Client: My target is a DUF424 family protein from a Candidatus Woesearchaeota archaeon, possibly just one domain of it. The site spans several strands, a short helix and nearby loops.

The target sequence is: MIVKEHRHPDGKIVLAVCDSDLVGKKFEEGDKQLNLASSFYKGSEQEDLTVGDMMRNSDSVSIVGPKAIQLGLNEGIIEQESILTIAGIPYATTPLEKDI

My starting antibody Fv is: VH: QVQLVQSGAEVKKPGASVKVSCKASGYTFTDVPIHWVRQAPGQGLEWMGTIDPSNGVTNYAQKFQGRVSMTRDTSTSTVYMELSSLRYEDTAVYYCARRYKFVGFPPDYPGFYILAYWGQGTLVTVSS VL: QSVLTQPASVSGSPGQSITISCTGTSSNIGYHDSVSWYQQHPGKAPKLMIYEVSERPSGVSSRFSGSKSGNTASLTISGLQAEDEADYYCFSETDSGGFVFGGGTKLTVL

Predicted structure:
């Protein structure tokens, strides 16, 4: 999987995780865009075990693709009900904000 | 198709107010903020502020604090920009614009505040 | 207070490459990878050419590219064509939650 760590000025860590075969692609549905060509997803290849460790050590994770989503589910980082789709591509983000 | 259609040109006197409308169509109005940008004749672009149509929360450029008011009407999918105490230097074309709706990013991820869709512009002329 | 500095004008011949710079501070250009570039022909609304420093919207020619190093962003136009003659603006988020445009650059194609 391709992963990239993003550090915010306040010290928060956001992890971008994407299936390797999806990086560099764009998907559109209506006025929504999933842009995997964005620098946000331009990371490096890492093995699943390493990605799992990185997810657990991050403050939030953005996860795209069926393999990345399955890893997020297995790690308990995301829940099934938080998974959305665009043009058939599953994606999710953490932390999830529930209705207030 | 995303469209932003603005109200027509206006002529105002110094000290008056102007209210420009921007009607959105082709998307869910409350999903993305609307920005206002102006351009004086022969001059560059100037960011004025934003409004979030979902809750009406605004963020104004410091230069316009106290003179600008941005509002929305969700029943008509329309945002408004009102500029008060008009001066000659407020003569400009006023644009509304919005970003793409990006998915797959954290809600607080910076860097996607771009102006992908623009209204046609509204000329406001301040003259006596 | 942050003003993004662009050259007032640049020029090039058809087929050449040119670069337009946009220099700010750590409070804007250096804050995040949020820089976008807009092309404006006379009498028309601005058109988005580059976003997120280096991303091209659908339908924008690959002759347009963007980059950033520290507090300076750059727009490069290769293979200059007559229709590239326009005004170009950079745009950035600030660390105070606002946004700023650069002063603009007039590109002349000889």
């Amino acid at each position: 999987m391709i992963v990239k760590e993003h550090r915010h000025p306040d010290g928060k860590i956001v992890l971008a995780v994407c299936d390797s075969d999806l990086v560099g692609k764009k998907f559109e549905e209506g006025d929504k865009q999933l842009n995997l060509a964005s620098s946000f997803y331009k990371g490096s290849e890492q093995e699943d075990l390493t990605v799992g460790d990185m997810m657990r050590n991050s403050d939030s994770v953005s996860i795209v693709g069926p393999k990345a989503i399955q890893l997020g589910l297995n790690e308990g980082i995301i829940e099934q009900e938080s998974i959305l789709t665009i043009a058939g591509i599953p994606y999710a983000t953490t932390p999830l904000e529930k209705d207030i | 198709q995303v469209q932003l259609v603005q109200s027509g040109a206006e002529v105002k006197k110094p000290g008056a107010s102007v209210k420009v409308s921007c009607k959105a169509s082709g998307y869910t109005f409350t999903d993305v903020p609307i920005h206002w940008v102006r351009q004086a004749p022969g001059q560059g672009l100037e960011w004025m502020g934003t409004i979030d149509p979902s809750n009406g929360v605004t963020n104004y450029a410091q230069k316009f604090q106290g003179r600008v008011s941005m509002t929305r009407d969700t029943s008509t999918s329309t945002v408004y920009m009102e500029l008060s105490s008009l001066r000659y230097e407020d003569t400009a074309v006023y644009y509304c614009a919005r970003r793409y709706k990006f998915v797959g990013f954290p809600p607080d991820y910076p860097g996607f505040y771009i102006l992908a869709y623009w209204g046609q512009g509204t000329l406001v002329t301040v003259s006596s | 207070q942050s003003v993004l500095t662009q050259p007032a004008s640049v020029s090039g011949s058809p087929g050449q490459s040119i670069t337009i710079s946009c220099t700010g501070t750590s409070s804007n250009i250096g804050y995040h990878d949020s820089v976008s570039w807009y092309q404006q022909h006379p009498g028309k609304a601005p058109k988005l050419m580059i976003y997120e420093v280096s991303e091209r919207p659908s339908g924008v020619s690959s002759r347009f590219s963007g980059s950033k190093s520290g507090n300076t962003a750059s727009l490069t136009i290769s293979g200059l064509q007559a229709e590239d003659e326009a005004d170009y603006y950079c745009f950035s988020e600030t660390d105070s939650g606002g946004f700023v445009f650069g002063g603009g650059t007039k590109l002349t194609v000889l």

How do they meet?

Consultant: The structures and binding outcomes here all come from computational prediction, and none is measured experimentally. Numbering is sequential along each chain, with HC marking the heavy chain and LC the light. CDR-H3 makes most of the starting contacts, pairing its backbone with target Q33 and reaching target F40 and Y41. The LC touches target K26, Q33, N35 and S38. Each trial is compared with the reference, the best design so far.

Client: What does HC F105A, in CDR-H3, do?

Consultant: It is predicted to strengthen binding greatly, and becomes the reference. Phenylalanine rests against target F40, while alanine touches both F40 and Y41. HC Y109 also gains contacts with target H6 and S39. Removing the ring probably lets the loop settle better.

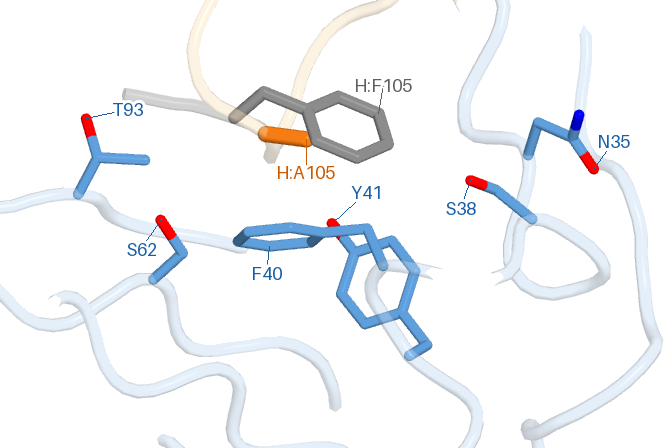
HC F105A near target F40 and Y41, with the old side chain gray, the new one orange and target residues blue. Each close-up shows one of several predicted models, with close polar atoms joined by dashes; a bond that most other predictions lack is treated as absent in the text.

Client: And HC F102N, in the same loop?

Consultant: That mutation is predicted to weaken binding. The ring lies against target Q33 and N35, whereas asparagine only hydrogen bonds to Q33. LC E52 also loses its bonds to target S38 and S39. A polar contact seems a poor trade for nonpolar packing here.

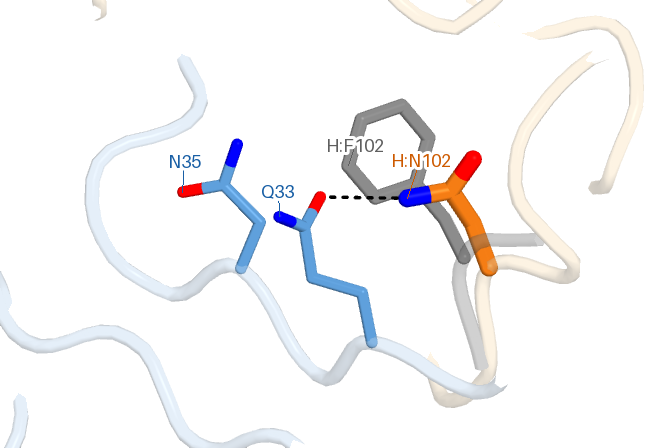
HC F102N with target Q33 and N35.

Client: What about HC K101N?

Consultant: The prediction is stronger binding, so it joins the reference. Lysine puts a positive charge beside target K32. Asparagine removes that likely repulsion and adds packing on target D31, while keeping the K32 contact and the backbone hydrogen bond to Q33.

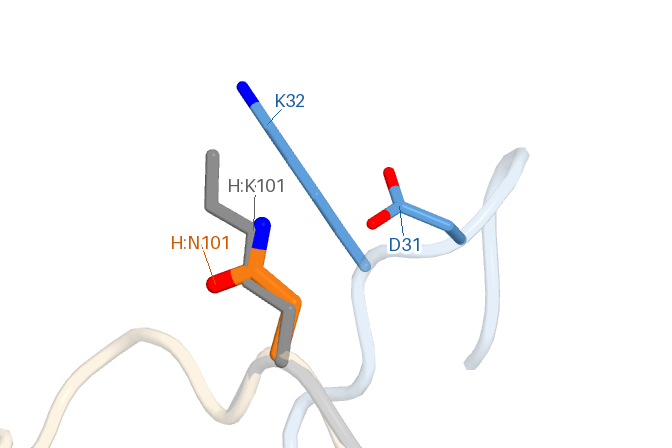
HC K101N with target D31 and K32.

Client: Suppose that position takes HC N101R?

Consultant: Binding is predicted to weaken. Arginine gives up the packing on target D31 and returns a positive charge to the neighbourhood of K32, which plausibly explains the loss.

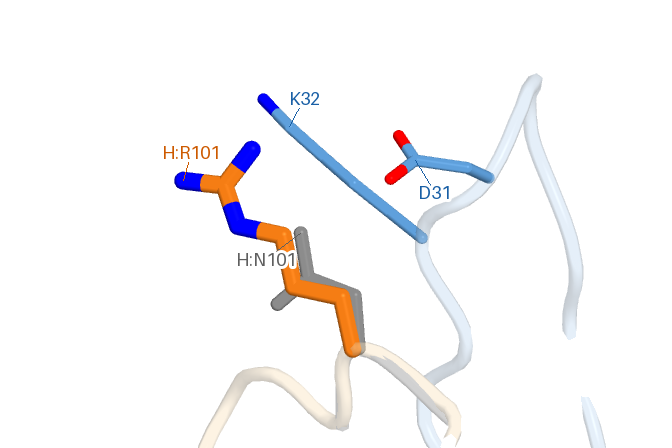
HC N101R beside target D31 and K32.

Client: And HC N101Q?

Consultant: It is predicted to weaken binding greatly. Glutamine still touches target K32, but a backbone hydrogen bond replaces the packing on target D31, and LC bonds to target N35 and S38 disappear. Since both amides are neutral, length evidently matters as well as charge.

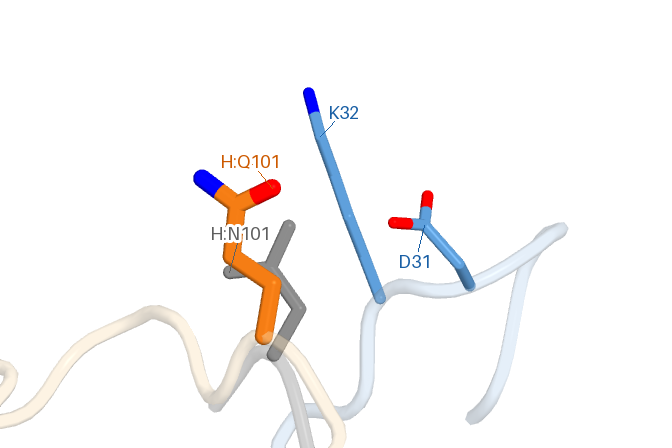
HC N101Q with target D31 and K32.

Client: Further along CDR-H3, how does HC Y109L fare?

Consultant: Weaker binding is predicted. Tyrosine packs on target H6 and F40 and hydrogen bonds to S39 and the F40 backbone. Leucine touches target H8 and F40, but has no hydroxyl to make those bonds.

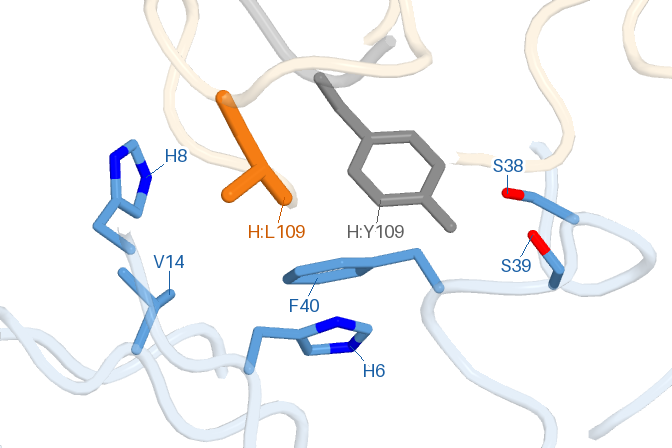
HC Y109L near target H6, H8, S39 and F40.

Client: What happens with HC P106L?

Consultant: This is predicted to weaken binding. Proline sits on target F40, while leucine contacts V14, S60 and T93 instead. HC A105 loses F40 too, suggesting that the rigid proline holds this part of the loop in place.

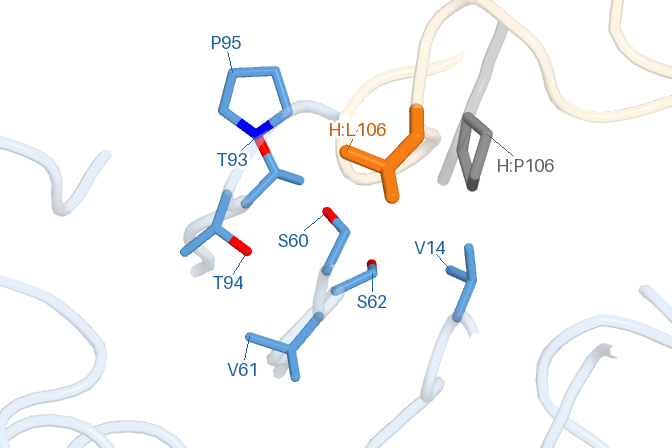
HC P106L near target V14, S60 and T93.

Client: And HC A105Y?

Consultant: The mutation is predicted to weaken binding. Tyrosine keeps target F40 and adds hydrogen bonds to S38 and the N35 backbone, but loses Y41, and HC Y109 parts from target H6 and S39. As with the original phenylalanine, a ring seems too bulky here.

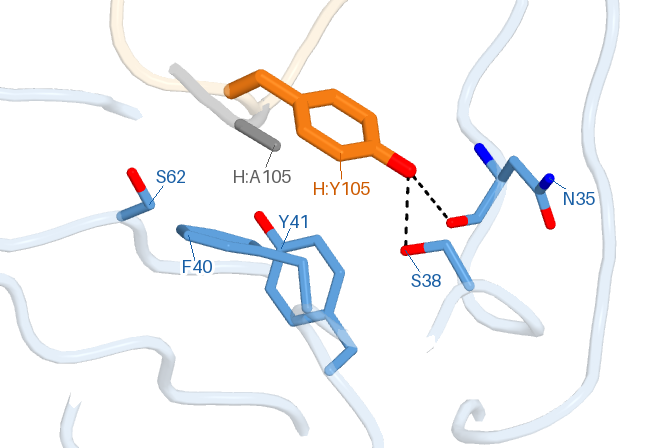
HC A105Y with target N35, S38, F40 and Y41.

Client: In CDR-L2, what does LC R56T do?

Consultant: Predicted binding is essentially unchanged, so the reference keeps arginine. Both residues hydrogen bond to target K26 through their backbone, which probably makes the side chain unimportant.

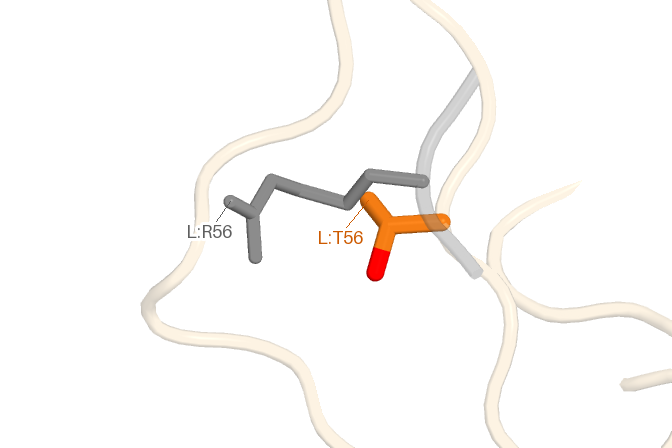
LC R56T, with no target residue near enough to be drawn.

Client: How about HC Y109R?

Consultant: It is predicted to weaken binding. Arginine makes no lasting target contact, forfeiting tyrosine's hold on target H6, S39 and F40. LC E52 also loses contacts with target S38 and S39. A flexible, charged chain apparently cannot stand in for the ring and its hydroxyl.

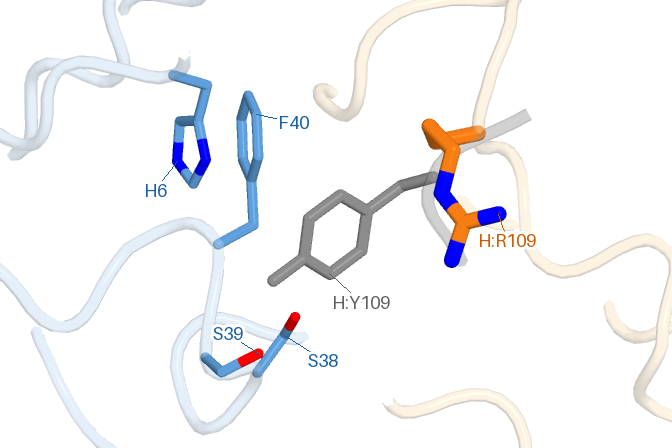
HC Y109R near target H6, S39 and F40.

Client: What does the trial of HC P106F show?

Consultant: Binding is predicted to weaken sharply. Phenylalanine keeps proline's contact with target F40 and adds V14, S60, V61, S62 and T93. Yet HC Y109 loses target H6, and LC E52 loses contacts with target S38 and S39. The extra bulk may push neighbouring residues out of position.

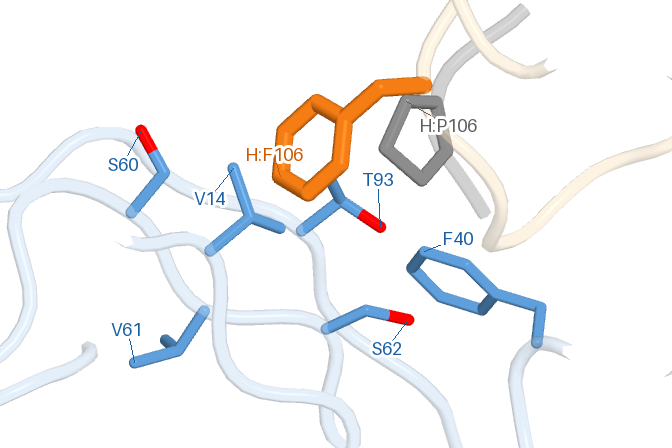
HC P106F among target V14, F40, S60, V61, S62 and T93.

Client: And HC V103L, also in CDR-H3?

Consultant: The prediction is weaker binding. Valine nestles against target K32, L34 and Y91. Leucine trades L34 for Q33 and I86, and although its backbone bond to Q33 survives, HC G104 loses its bond to target Y41. The shorter, beta-branched valine probably suits this strand-like pairing better.

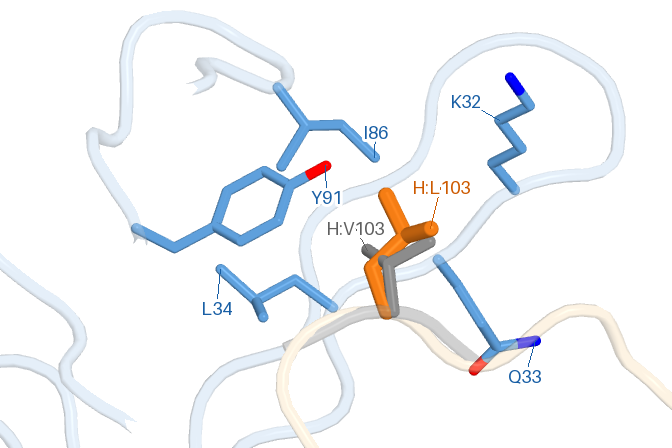
HC V103L with target K32, Q33, L34, I86 and Y91.

Client: What of LC E52Y, in CDR-L2?

Consultant: That is predicted to weaken binding. Glutamate hydrogen bonds to target S38 and S39, including the S39 backbone, while tyrosine merely leans on S38. A carboxylate seems the better partner for these exposed hydroxyl and backbone groups.

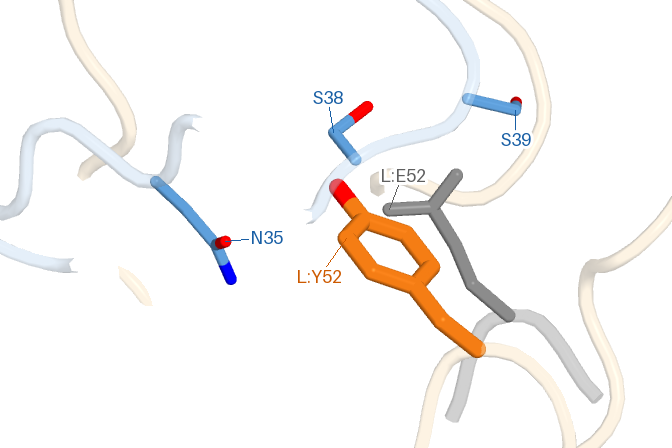
LC E52Y beside target S38 and S39.

Client: Back in CDR-H3, what about HC G104Q?

Consultant: Binding is predicted to weaken. Glycine's backbone bonds to target Y41. Glutamine instead packs on target L34, N35 and Y41 and bonds to S62 and the N35 backbone. Meanwhile HC A105 loses target F40, and HC Y109 loses its hydrogen bonds. Making room for a side chain probably shifts the loop.

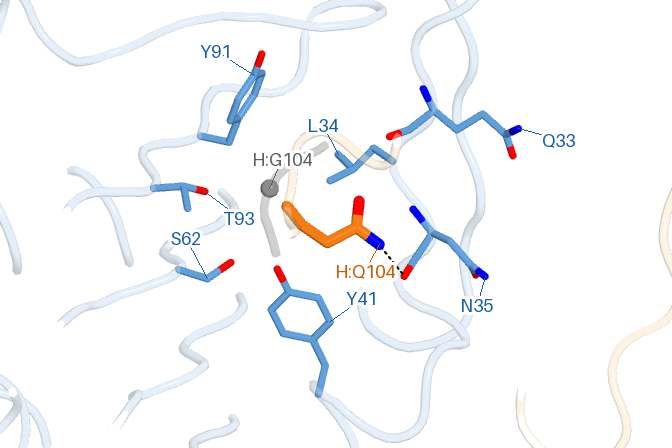
HC G104Q near target L34, N35, Y41 and S62.

Client: And HC I114L, toward the base of that loop?

Consultant: It is predicted to strengthen binding, and enters the reference. Neither residue touches the target consistently. HC Y109 even loses target H6 and S39, and LC E52 drops a bond to target S39, so the contacts don't explain the gain. Leucine may support the loop better from within the antibody.

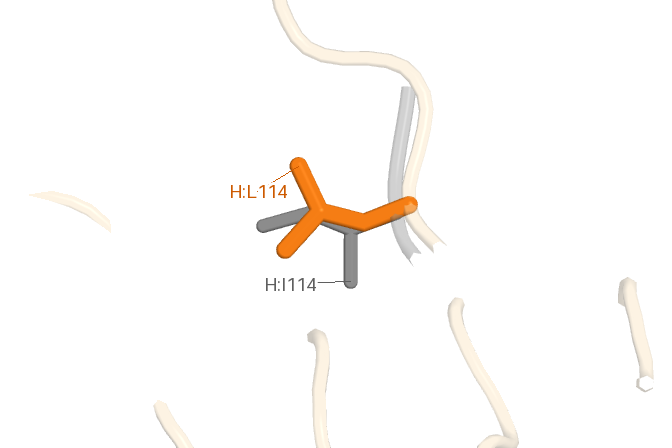
HC I114L, with no target residue close enough to be drawn.

Client: What does HC F102I do?

Consultant: It leaves predicted binding about level, so phenylalanine stays. Isoleucine keeps the packing on target Q33 and lets go of N35. Taken with the asparagine trial, this suggests the position needs a nonpolar side chain, though not necessarily an aromatic one.

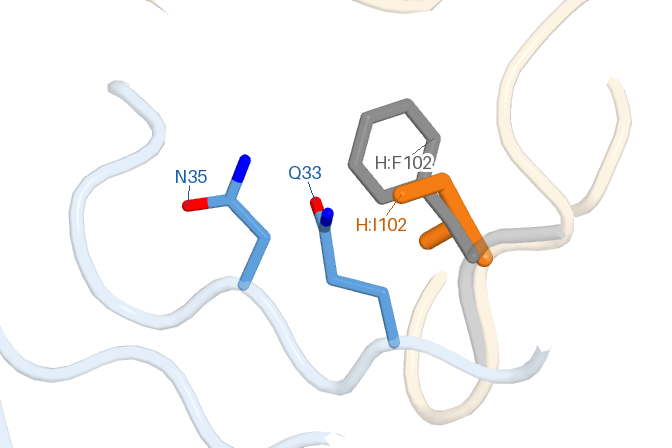
HC F102I with target Q33 and N35.

Client: How does HC G104Y fare?

Consultant: It is predicted to weaken binding greatly. Tyrosine presses against target L34, N35, F40 and Y41, and its backbone bonds to S62 instead of Y41. HC A105 again loses target F40, and HC N101 loses a hydrogen bond to target D31. Like glutamine, it seems to crowd a spot suited to glycine.

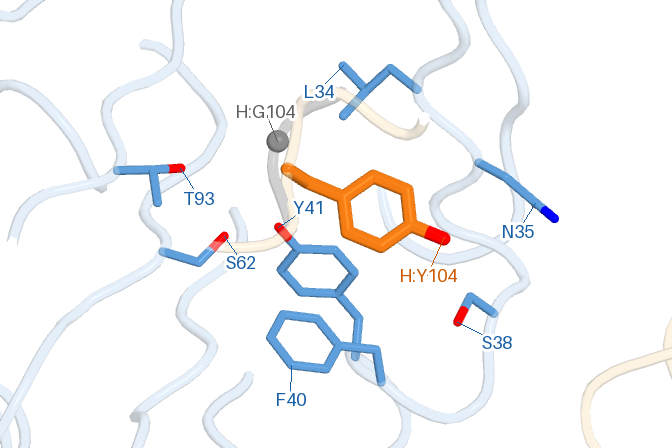
HC G104Y among target L34, N35, F40, Y41 and S62.

Client: And HC Y27M, in CDR-H1?

Consultant: Predicted binding is much the same, and the reference keeps tyrosine. Either side chain packs on target D31. HC R98 loses its salt bridge to that aspartate and HC N101 its packing there, with no evident net cost.

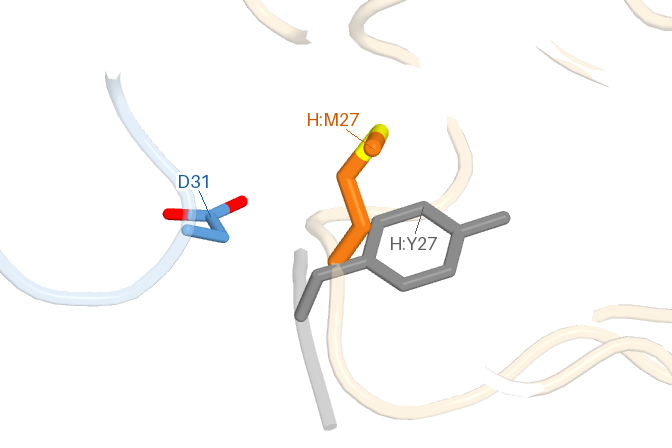
HC Y27M beside target D31.

Client: Which design comes out best overall?

Consultant: The one carrying HC F105A, K101N and I114L. It is predicted to bind far more strongly than the starting Fv, with a confidently modelled interface.

Its sequence is: VH: QVQLVQSGAEVKKPGASVKVSCKASGYTFTDVPIHWVRQAPGQGLEWMGTIDPSNGVTNYAQKFQGRVSMTRDTSTSTVYMELSSLRYEDTAVYYCARRYNFVGAPPDYPGFYLLAYWGQGTLVTVSS VL: QSVLTQPASVSGSPGQSITISCTGTSSNIGYHDSVSWYQQHPGKAPKLMIYEVSERPSGVSSRFSGSKSGNTASLTISGLQAEDEADYYCFSETDSGGFVFGGGTKLTVL

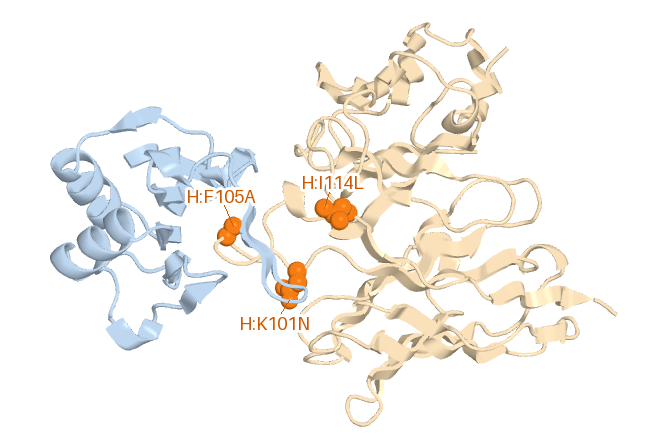
The final complex, with the target pale blue, the binder pale orange and side chains that differ from the start as orange spheres.

Client: So what does this target want from a binder?

Consultant: The predictions favor a CDR-H3 that pairs its backbone with target Q33 and fits compactly against F40 and Y41. Along the strand, they favor a short neutral amide at HC 101 beside target D31 and K32, a nonpolar residue at HC 102 over target Q33, and valine at HC 103 against target L34 and Y91. Next comes a compact run of HC G104, A105 and P106, then HC Y109, offering both packing and hydrogen bonding at target F40. LC E52 supplies a carboxylate for target S38 and S39, and leucine is preferred at HC 114, away from the contact surface.

They disfavor positive or longer side chains at HC 101, extra bulk at HC 103 through 106, and replacements that strip the hydrogen bonds from HC 109 or LC 52. Here, a larger side chain that touches more of the target often costs its neighbours their contacts, and predicted binding falls.